# Interface changes in a minibinder against a Streptomyces DUF6578 protein

The target is a DUF6578 domain-containing protein from Streptomyces.

Target sequence: MTVTIWIDGWQMQCCGVRFRAGAVVEWQVVEADAEDHADVVGAERAAEIDFREEHHGGVEGEGAVVRVRVGAVEEVHCRYEVAGDGIGYPVPGSAEFVPVEGADGRAVERPGVGFVGYLVTAEPVVG

Starting binder: MKIVYIWKEGDDYHIQIGGTLYIVSESIIRAEFAKSPNPILKIKDDRVRLEKDENGELIVKINVVD

Modelled complex:
Amino acid sequence: MTVTIWIDGWQMQCCGVRFRAGAVVEWQVVEADAEDHADVVGAERAAEIDFREEHHGGVEGEGAVVRVRVGAVEEVHCRYEVAGDGIGYPVPGSAEFVPVEGADGRAVERPGVGFVGYLVTAEPVVG
Amino acid sequence: MKIVYIWKEGDDYHIQIGGTLYIVSESIIRAEFAKSPNPILKIKDDRVRLEKDENGELIVKINVVD
Repeated sequence: MTVTIWIDGWQMQCCGVRFRAGAVVEWQVVEADAEDHADVVGAERAAEIDFREEHHGGVEGEGAVVRVRVGAVEEVHCRYEVAGDGIGYPVPGSAEFVPVEGADGRAVERPGVGFVGYLVTAEPVVG
Repeated sequence: MKIVYIWKEGDDYHIQIGGTLYIVSESIIRAEFAKSPNPILKIKDDRVRLEKDENGELIVKINVVD
């Protein structure tokens, strides 16, 4: 029984708590909507995302809190190109998933791709 | 309804809608405000209402456009 959790890179950088594989963490989350992630990670990976970590929502109220043991952690990197409207969009199919031992919001820079977040597989911790 | 985050990185604004980040130059943002005090920026199938606070900084807005 595993869940997949998306963590925004920028939220991790500003105020996230560093974590590693094997750690037990508690995260405020919202249920993920696959169409919100598909442009970055592709439809198949997006459909696997159960939750999105969210602690800046600007909305008062209690989000769901999950307590999980972290399993696999992947950095997600994606290319960006400026379209005809002048806006930079993620390039479909360009995502790269880099297994890492831990997350601190500071990914290794890679030529031509930008770090956008983490995919974390984890198991719920039952009391 | 989607949560929208906006922050500035150098000469660009980063706008995240749901789980997707988009990069929008400051010149595009400025052009939108030249058209309207509360413009709607269209990014793919989403529409983001832009507002500024009293200091001229963009305010995070929830994207709710039919």

All structures and binding outcomes here are computed predictions, and none has been measured experimentally.

## Binder strand 2 and the adjoining loop

Candidate 1 makes the change Q16S in the starting binder, the initial template. In strand 2, Q16 hydrogen-bonds to target D8 and W10. The change is predicted to be helpful, and the candidate becomes the template, the best design so far and the basis for comparison. Serine gives up both bonds and rests against target W10, while the backbone of binder G18 gains a hydrogen bond to target R52. Binder T20 loses its backbone pairing with target D36, so the shorter side chain may let the nearby loop resettle.

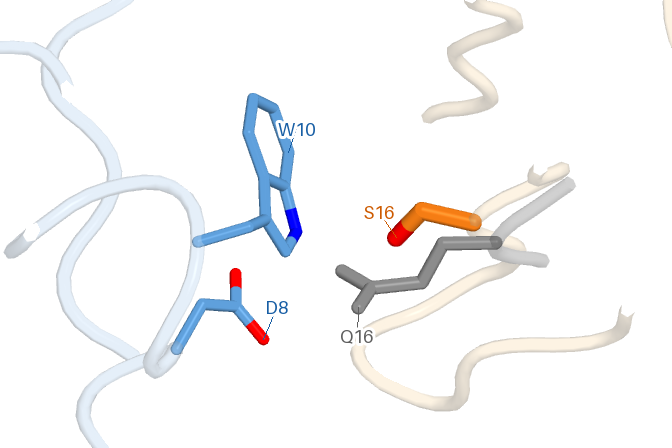
Q16S, with the old side chain in gray, the new one in orange and target D8 and W10 in blue. Only one of the repeated predictions is pictured each time, with dashes for its possible hydrogen bonds; the text follows the consensus of the predictions, so the two can differ.

Candidate 2 introduces G19K at a loop glycine that lightly brushes target W6, D8, H37 and R52. This is predicted to be very harmful and is not kept. Lysine forms salt bridges with target D8 and E54 but brings its charge close to target R52, and binder K2 loses its salt bridge to target D36. Crowding and repulsion probably outweigh the new ion pairs.

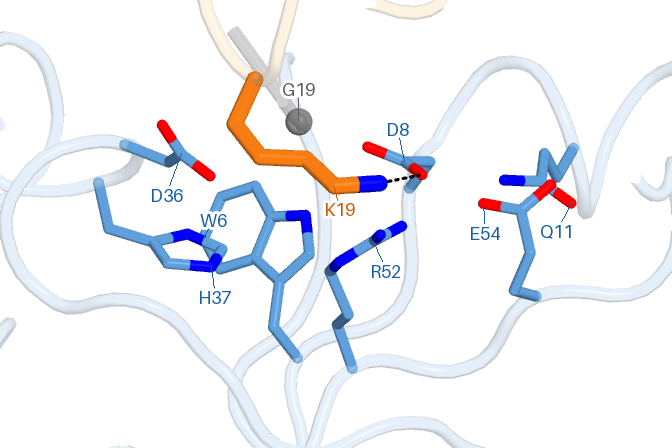
G19K among target D8, D36, H37, R52 and E54.

## The binder's sheet and its loops

Candidate 3 carries I3M+K44L. I3, in strand 1, lies against target E54 and V59, while the loop residue K44 pairs with target D39 and touches target Y89. The combination is predicted to be severely harmful, so the template stands. No reliable binding arrangement emerges. Removing the lysine's salt bridge is a plausible cause, although neither change is tested alone.

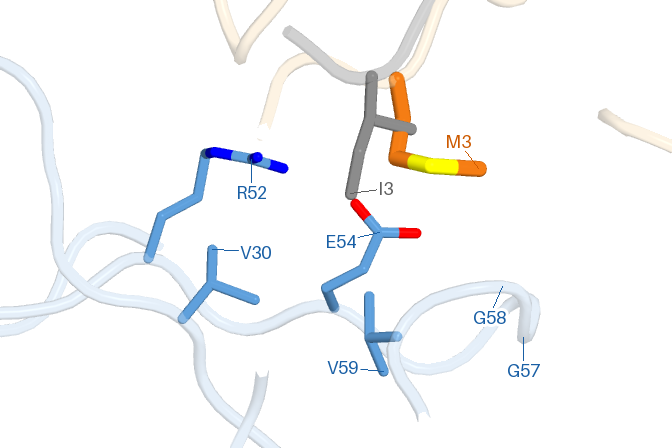
I3M near target V30, E54 and V59.

Candidate 4 combines M1G+Y5H. The terminal M1 has no consistent partner, whereas Y5, in strand 1, contacts target W10, E54 and H56 and hydrogen-bonds to that glutamate. Predicted to be helpful, both changes enter the template. Histidine keeps the hydrogen bond and the contacts with both target rings, suggesting that a smaller polar ring suffices here. No new contact explains the gain, and either change could contribute.

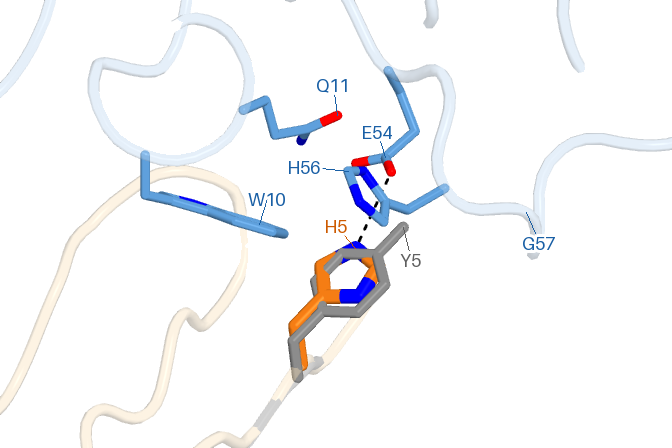
Y5H beside target W10, E54 and H56.

Candidate 5 is Y22T+L41R. Y22, in strand 3, rests on target Y89 and P90, and L41, in strand 4, grazes target I87. The pair is predicted to be strongly harmful and is dropped. The binder can no longer be placed with confidence. Losing an aromatic ring, adding a charge beside a nonpolar patch, or both may be responsible.

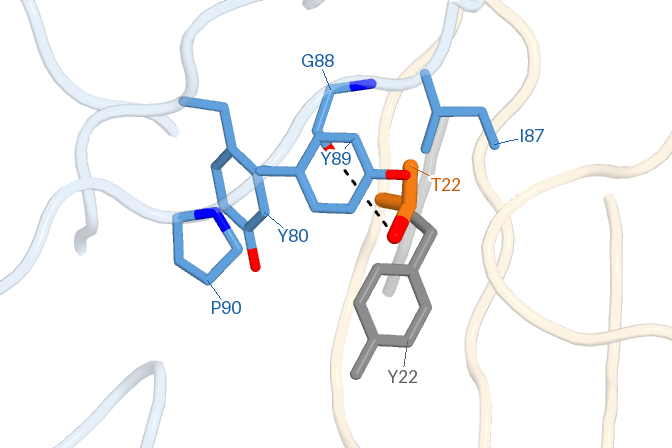
Y22T with target I87, Y89 and P90.

Candidate 6 introduces G18S+L21P. Both original residues make backbone hydrogen bonds, G18 from the loop to target R52 and L21 from strand 3 to target Y80. Together the changes are predicted to be helpful, and they are carried forward. Both bonds survive, serine adds contact with target D36, and proline reaches target V116, although binder K2 loses its salt bridge. Extra packing and a less flexible backbone may explain the benefit, which cannot be assigned to either change alone.

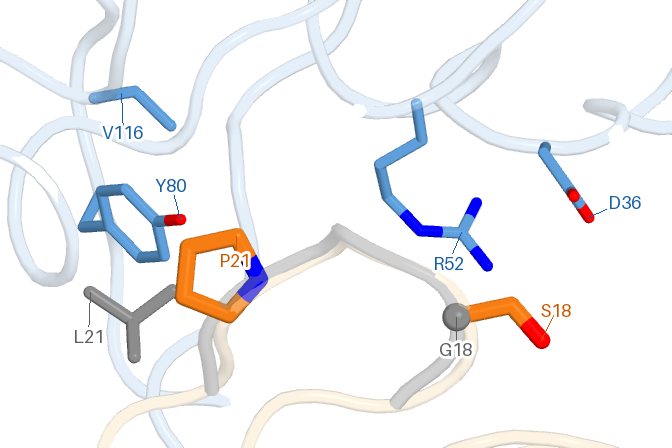
G18S+L21P with target D36, R52, Y80 and V116.

Candidate 7 makes G19A+I23R. G19 skims the target surface around D8 and R52, while I23, in strand 3, leans on target Y80 and pairs backbones with target G88. The result is predicted to be very harmful, leaving the template unchanged. Arginine preserves the isoleucine's contacts and alanine makes only glancing ones, but binder S18 loses its bond to target R52. The added methyl may disturb the loop, or the charge may suit position 23 poorly.

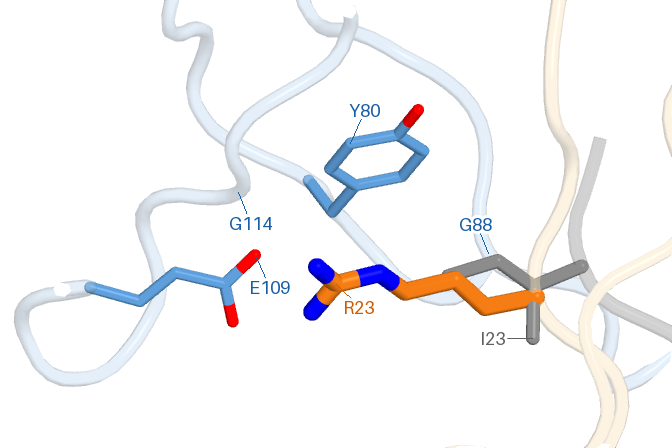
I23R near target Y80, G88, E109 and G114.

Candidate 8 has the single change I43K in strand 4, where isoleucine sits against target Y89. It is predicted to be severely harmful and is discarded. The complex has no dependable predicted structure. Position 43 probably needs a nonpolar side chain to cover the target's tyrosine or support the binder's own fold.

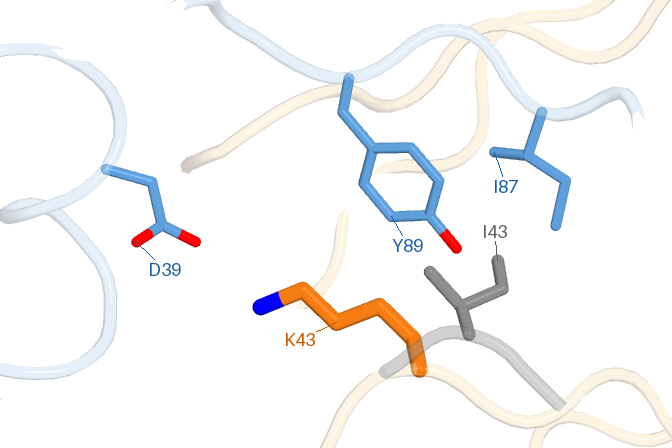
I43K with target D39, I87 and Y89.

Candidate 9, L41K+I43M, replaces two strand 4 residues that now pack against target I87 and Y89, respectively. The prediction is that this is highly harmful, and the template stays. The binder's placement becomes uncertain. Lysine may be too polar for this patch, and flexible methionine may fit less well than branched isoleucine.

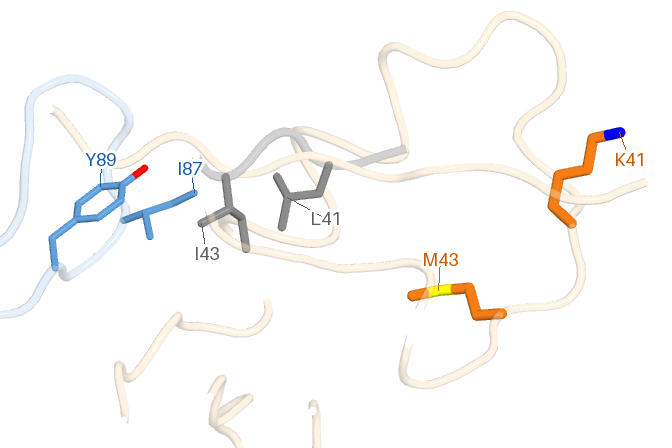
L41K+I43M laid onto the earlier design's pose, with target I87 and Y89.

Candidate 10 carries P21L+K42P. P21 contacts target V116 and bonds through its backbone to target Y80, while K42, in strand 4, only just reaches target I87. These changes are predicted to be very harmful, and neither is retained. Leucine keeps the backbone bond but loses target V116, and binder S18 no longer bonds to target R52. Proline lacks a backbone NH and may also distort strand 4, so the reversion to leucine need not be the sole cause.

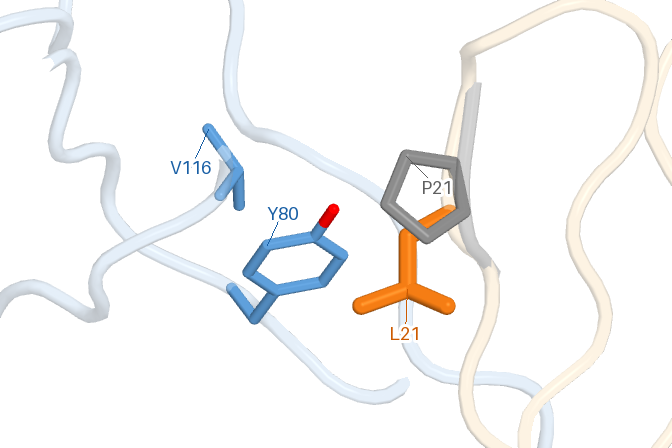
P21L with target Y80 and V116.

## Contacts around target W10 and I87

Candidate 11 combines I3Y+I23H. I3 now touches target V30 and E54, and I23 meets target Y80 and G88. The pair is predicted to be harmless but no improvement, so the template stands. Tyrosine hydrogen-bonds to target D8 and lies against target W10 and R52, while H23 retains the isoleucine's contacts. Binder H5 and S18 lose their hydrogen bonds to the target, so gains and losses may cancel.

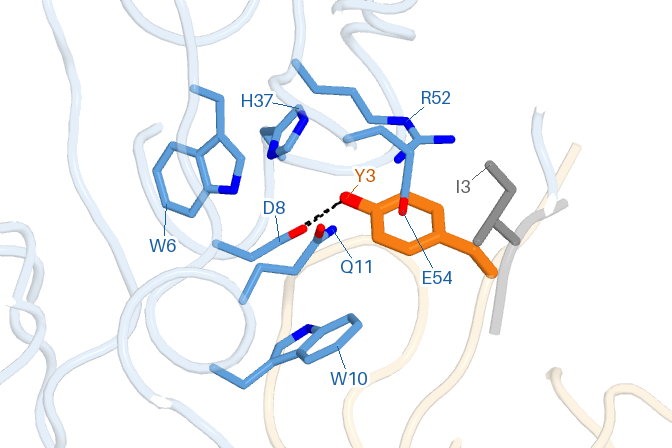
I3Y among target D8, W10, R52 and E54.

Candidate 12 is G19S+I43V, at the glycine that brushes target D8 and the isoleucine that covers target Y89. It is predicted to be harmful and is set aside. Serine gains a hydrogen bond to target D8, but valine scarcely reaches target Y89, and binder H5 loses its bond to target E54 and its contact with target H56. One new polar contact apparently cannot offset these losses.

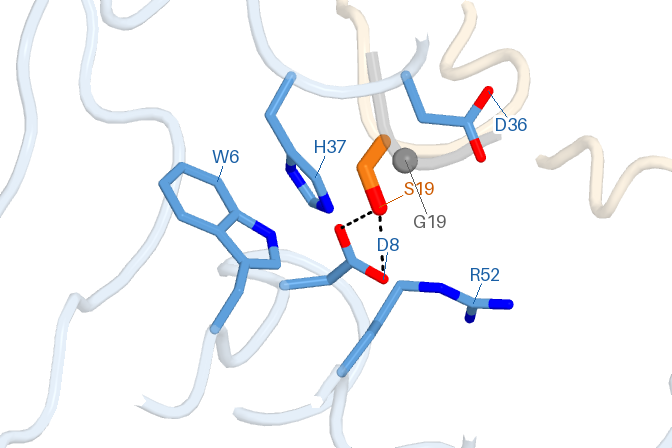
G19S near target W6, D8, H37 and R52.

Candidate 13 places I28R in the binder's helix, where isoleucine rests on target G86. The predicted effect is neutral, and the template keeps isoleucine. Arginine hydrogen-bonds to the backbone of target D85 instead. This site is probably exposed enough for a polar contact to replace a nonpolar one.

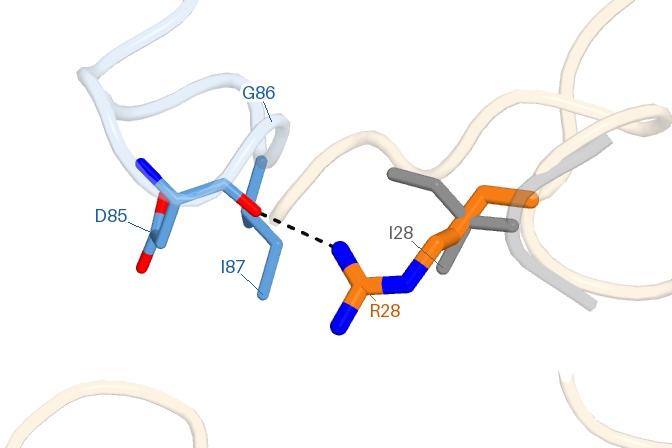
I28R beside target D85, G86 and I87.

Candidate 14 introduces H5Y+K42Q. H5 engages target W10, E54 and H56, while K42 grazes target I87. Predicted to be harmful, the pair is not adopted. Tyrosine reproduces the histidine's contacts and glutamine remains marginal, although binder I3 loses touch with target V30. The result agrees with candidate 4 in suggesting a preference for histidine, but neither isolates it, and the contacts explain little.

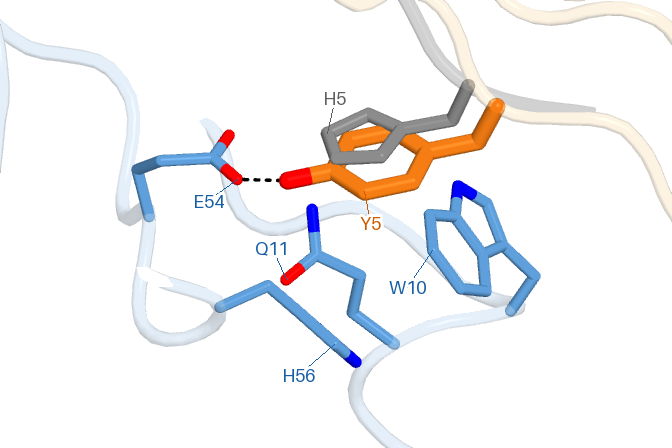
H5Y with target W10, E54 and H56.

Candidate 15 makes W7I+I43M. W7, in strand 1, lies against target W10, and I43 against target Y89. The changes are predicted to be strongly harmful and are dropped. As in candidate 9, which shares I43M, no trustworthy arrangement is found. Methionine may be a poor fit, but losing the contact between the two tryptophans could matter as much.

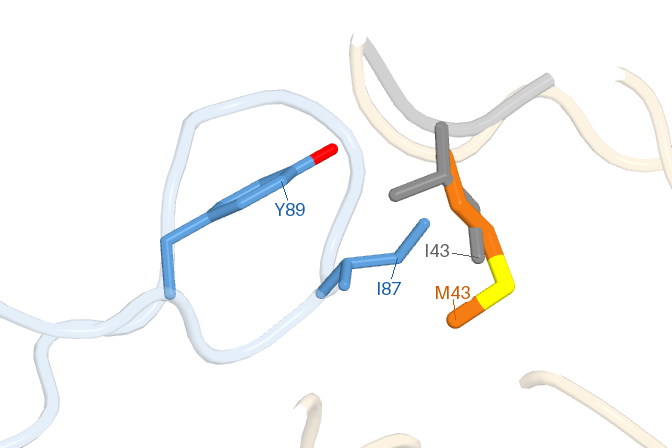
I43M next to target I87 and Y89.

Candidate 16 carries E9S+Y22I. E9, in strand 1, has only a faint contact with target Q13, whereas Y22 covers target Y89 and P90. This is predicted to be very harmful, and the template is kept. Serine has no steady partner. Isoleucine contacts target I87 and Y89 but not P90, and binder P21 and I43 lose their packing against the target. Together with candidate 5, this suggests that the tyrosine ring helps seat the sheet.

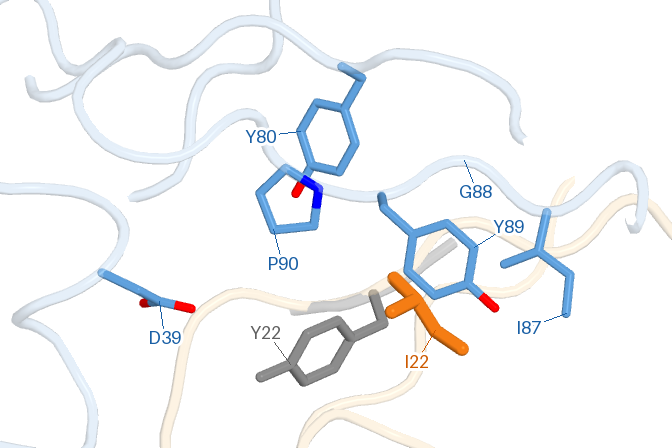
Y22I with target I87, Y89 and P90.

## The region near target R52 and E54

Candidate 17 combines E9D+S18A. E9 skims target Q13, while S18 touches target D36 and bonds through its backbone to target R52. The pair is predicted to be harmless, with no gain to carry forward. Aspartate makes no consistent contact, and alanine preserves both of the serine's interactions. The hydroxyl at position 18 therefore seems dispensable.

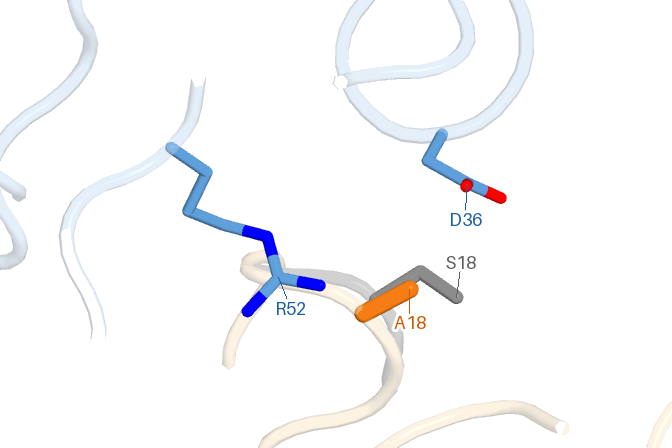
S18A with target D36 and R52.

Candidate 18 is H5K+S18G. H5 sits among target W10, E54 and H56, and S18 meets target D36 and R52. The combination is predicted to be highly harmful and is rejected. Lysine keeps contact with target W10 and forms a salt bridge with target E54 but loses target H56. Glycine retains the backbone bond without touching target D36. Lost packing at either site, or added flexibility, may outweigh the charge pairing.

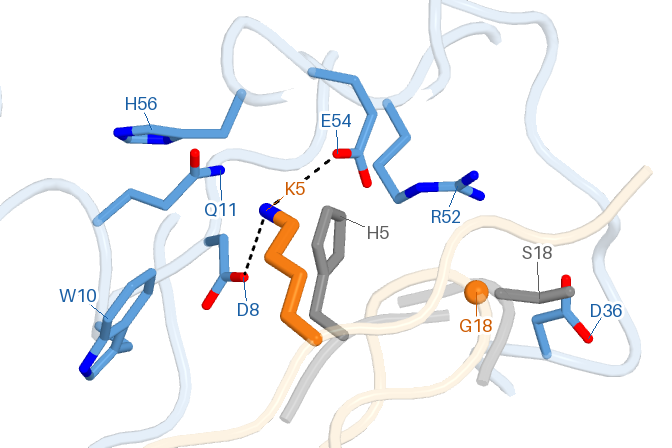
H5K+S18G with target W10, D36, R52, E54 and H56.

Candidate 19 makes I3T, replacing the side chain that touches target V30 and E54. The change is predicted to be neutral, and the template stays. Threonine rests against target R52 and hydrogen-bonds to it, while binder S18 loses its own bond to that arginine. One interaction appears to substitute for the other.

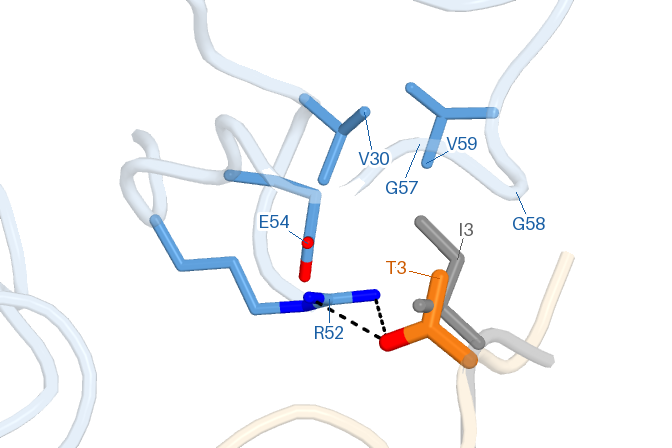
I3T near target V30, R52 and E54.

## The whole interface

The best design is candidate 6, which carries M1G+Y5H+Q16S+G18S+L21P. It is predicted to bind far better than the starting binder, and its interface is modelled with confidence.

Final binder: GKIVHIWKEGDDYHISISGTPYIVSESIIRAEFAKSPNPILKIKDDRVRLEKDENGELIVKINVVD

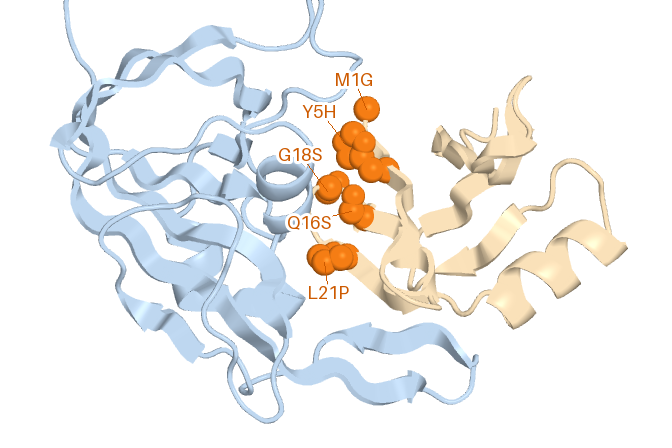
The final complex, with the target in pale blue, the binder in pale orange and side chains that differ from the start as orange spheres.

The predictions favor a binder whose strand 3 makes backbone hydrogen bonds to target Y80 and G88, surrounded by nonpolar packing against target I87, Y89 and P90. On the binder, this means an aromatic Y22, a branched hydrophobic I43 and probably L41, with P21 reaching target V116 and a positive K44 facing target D39. Around target W10, they favor rings at binder positions 5 and 7, here histidine and tryptophan. The binder's loop does best with serine or alanine at 18 and glycine at 19, preceded by a small serine at 16. Single changes support the preferences at 16, 19 and 43, while the rest are inferred from pairs.

Binder positions 3, 9 and 28 accept some variation, and 23 tolerates histidine alongside I3Y. The predictions argue against bulk at 19, positive charge at 41 or 43, and removal of the rings at 5, 7 and 22. A new salt bridge or hydrogen bond is no guarantee of better predicted binding when it costs existing contacts.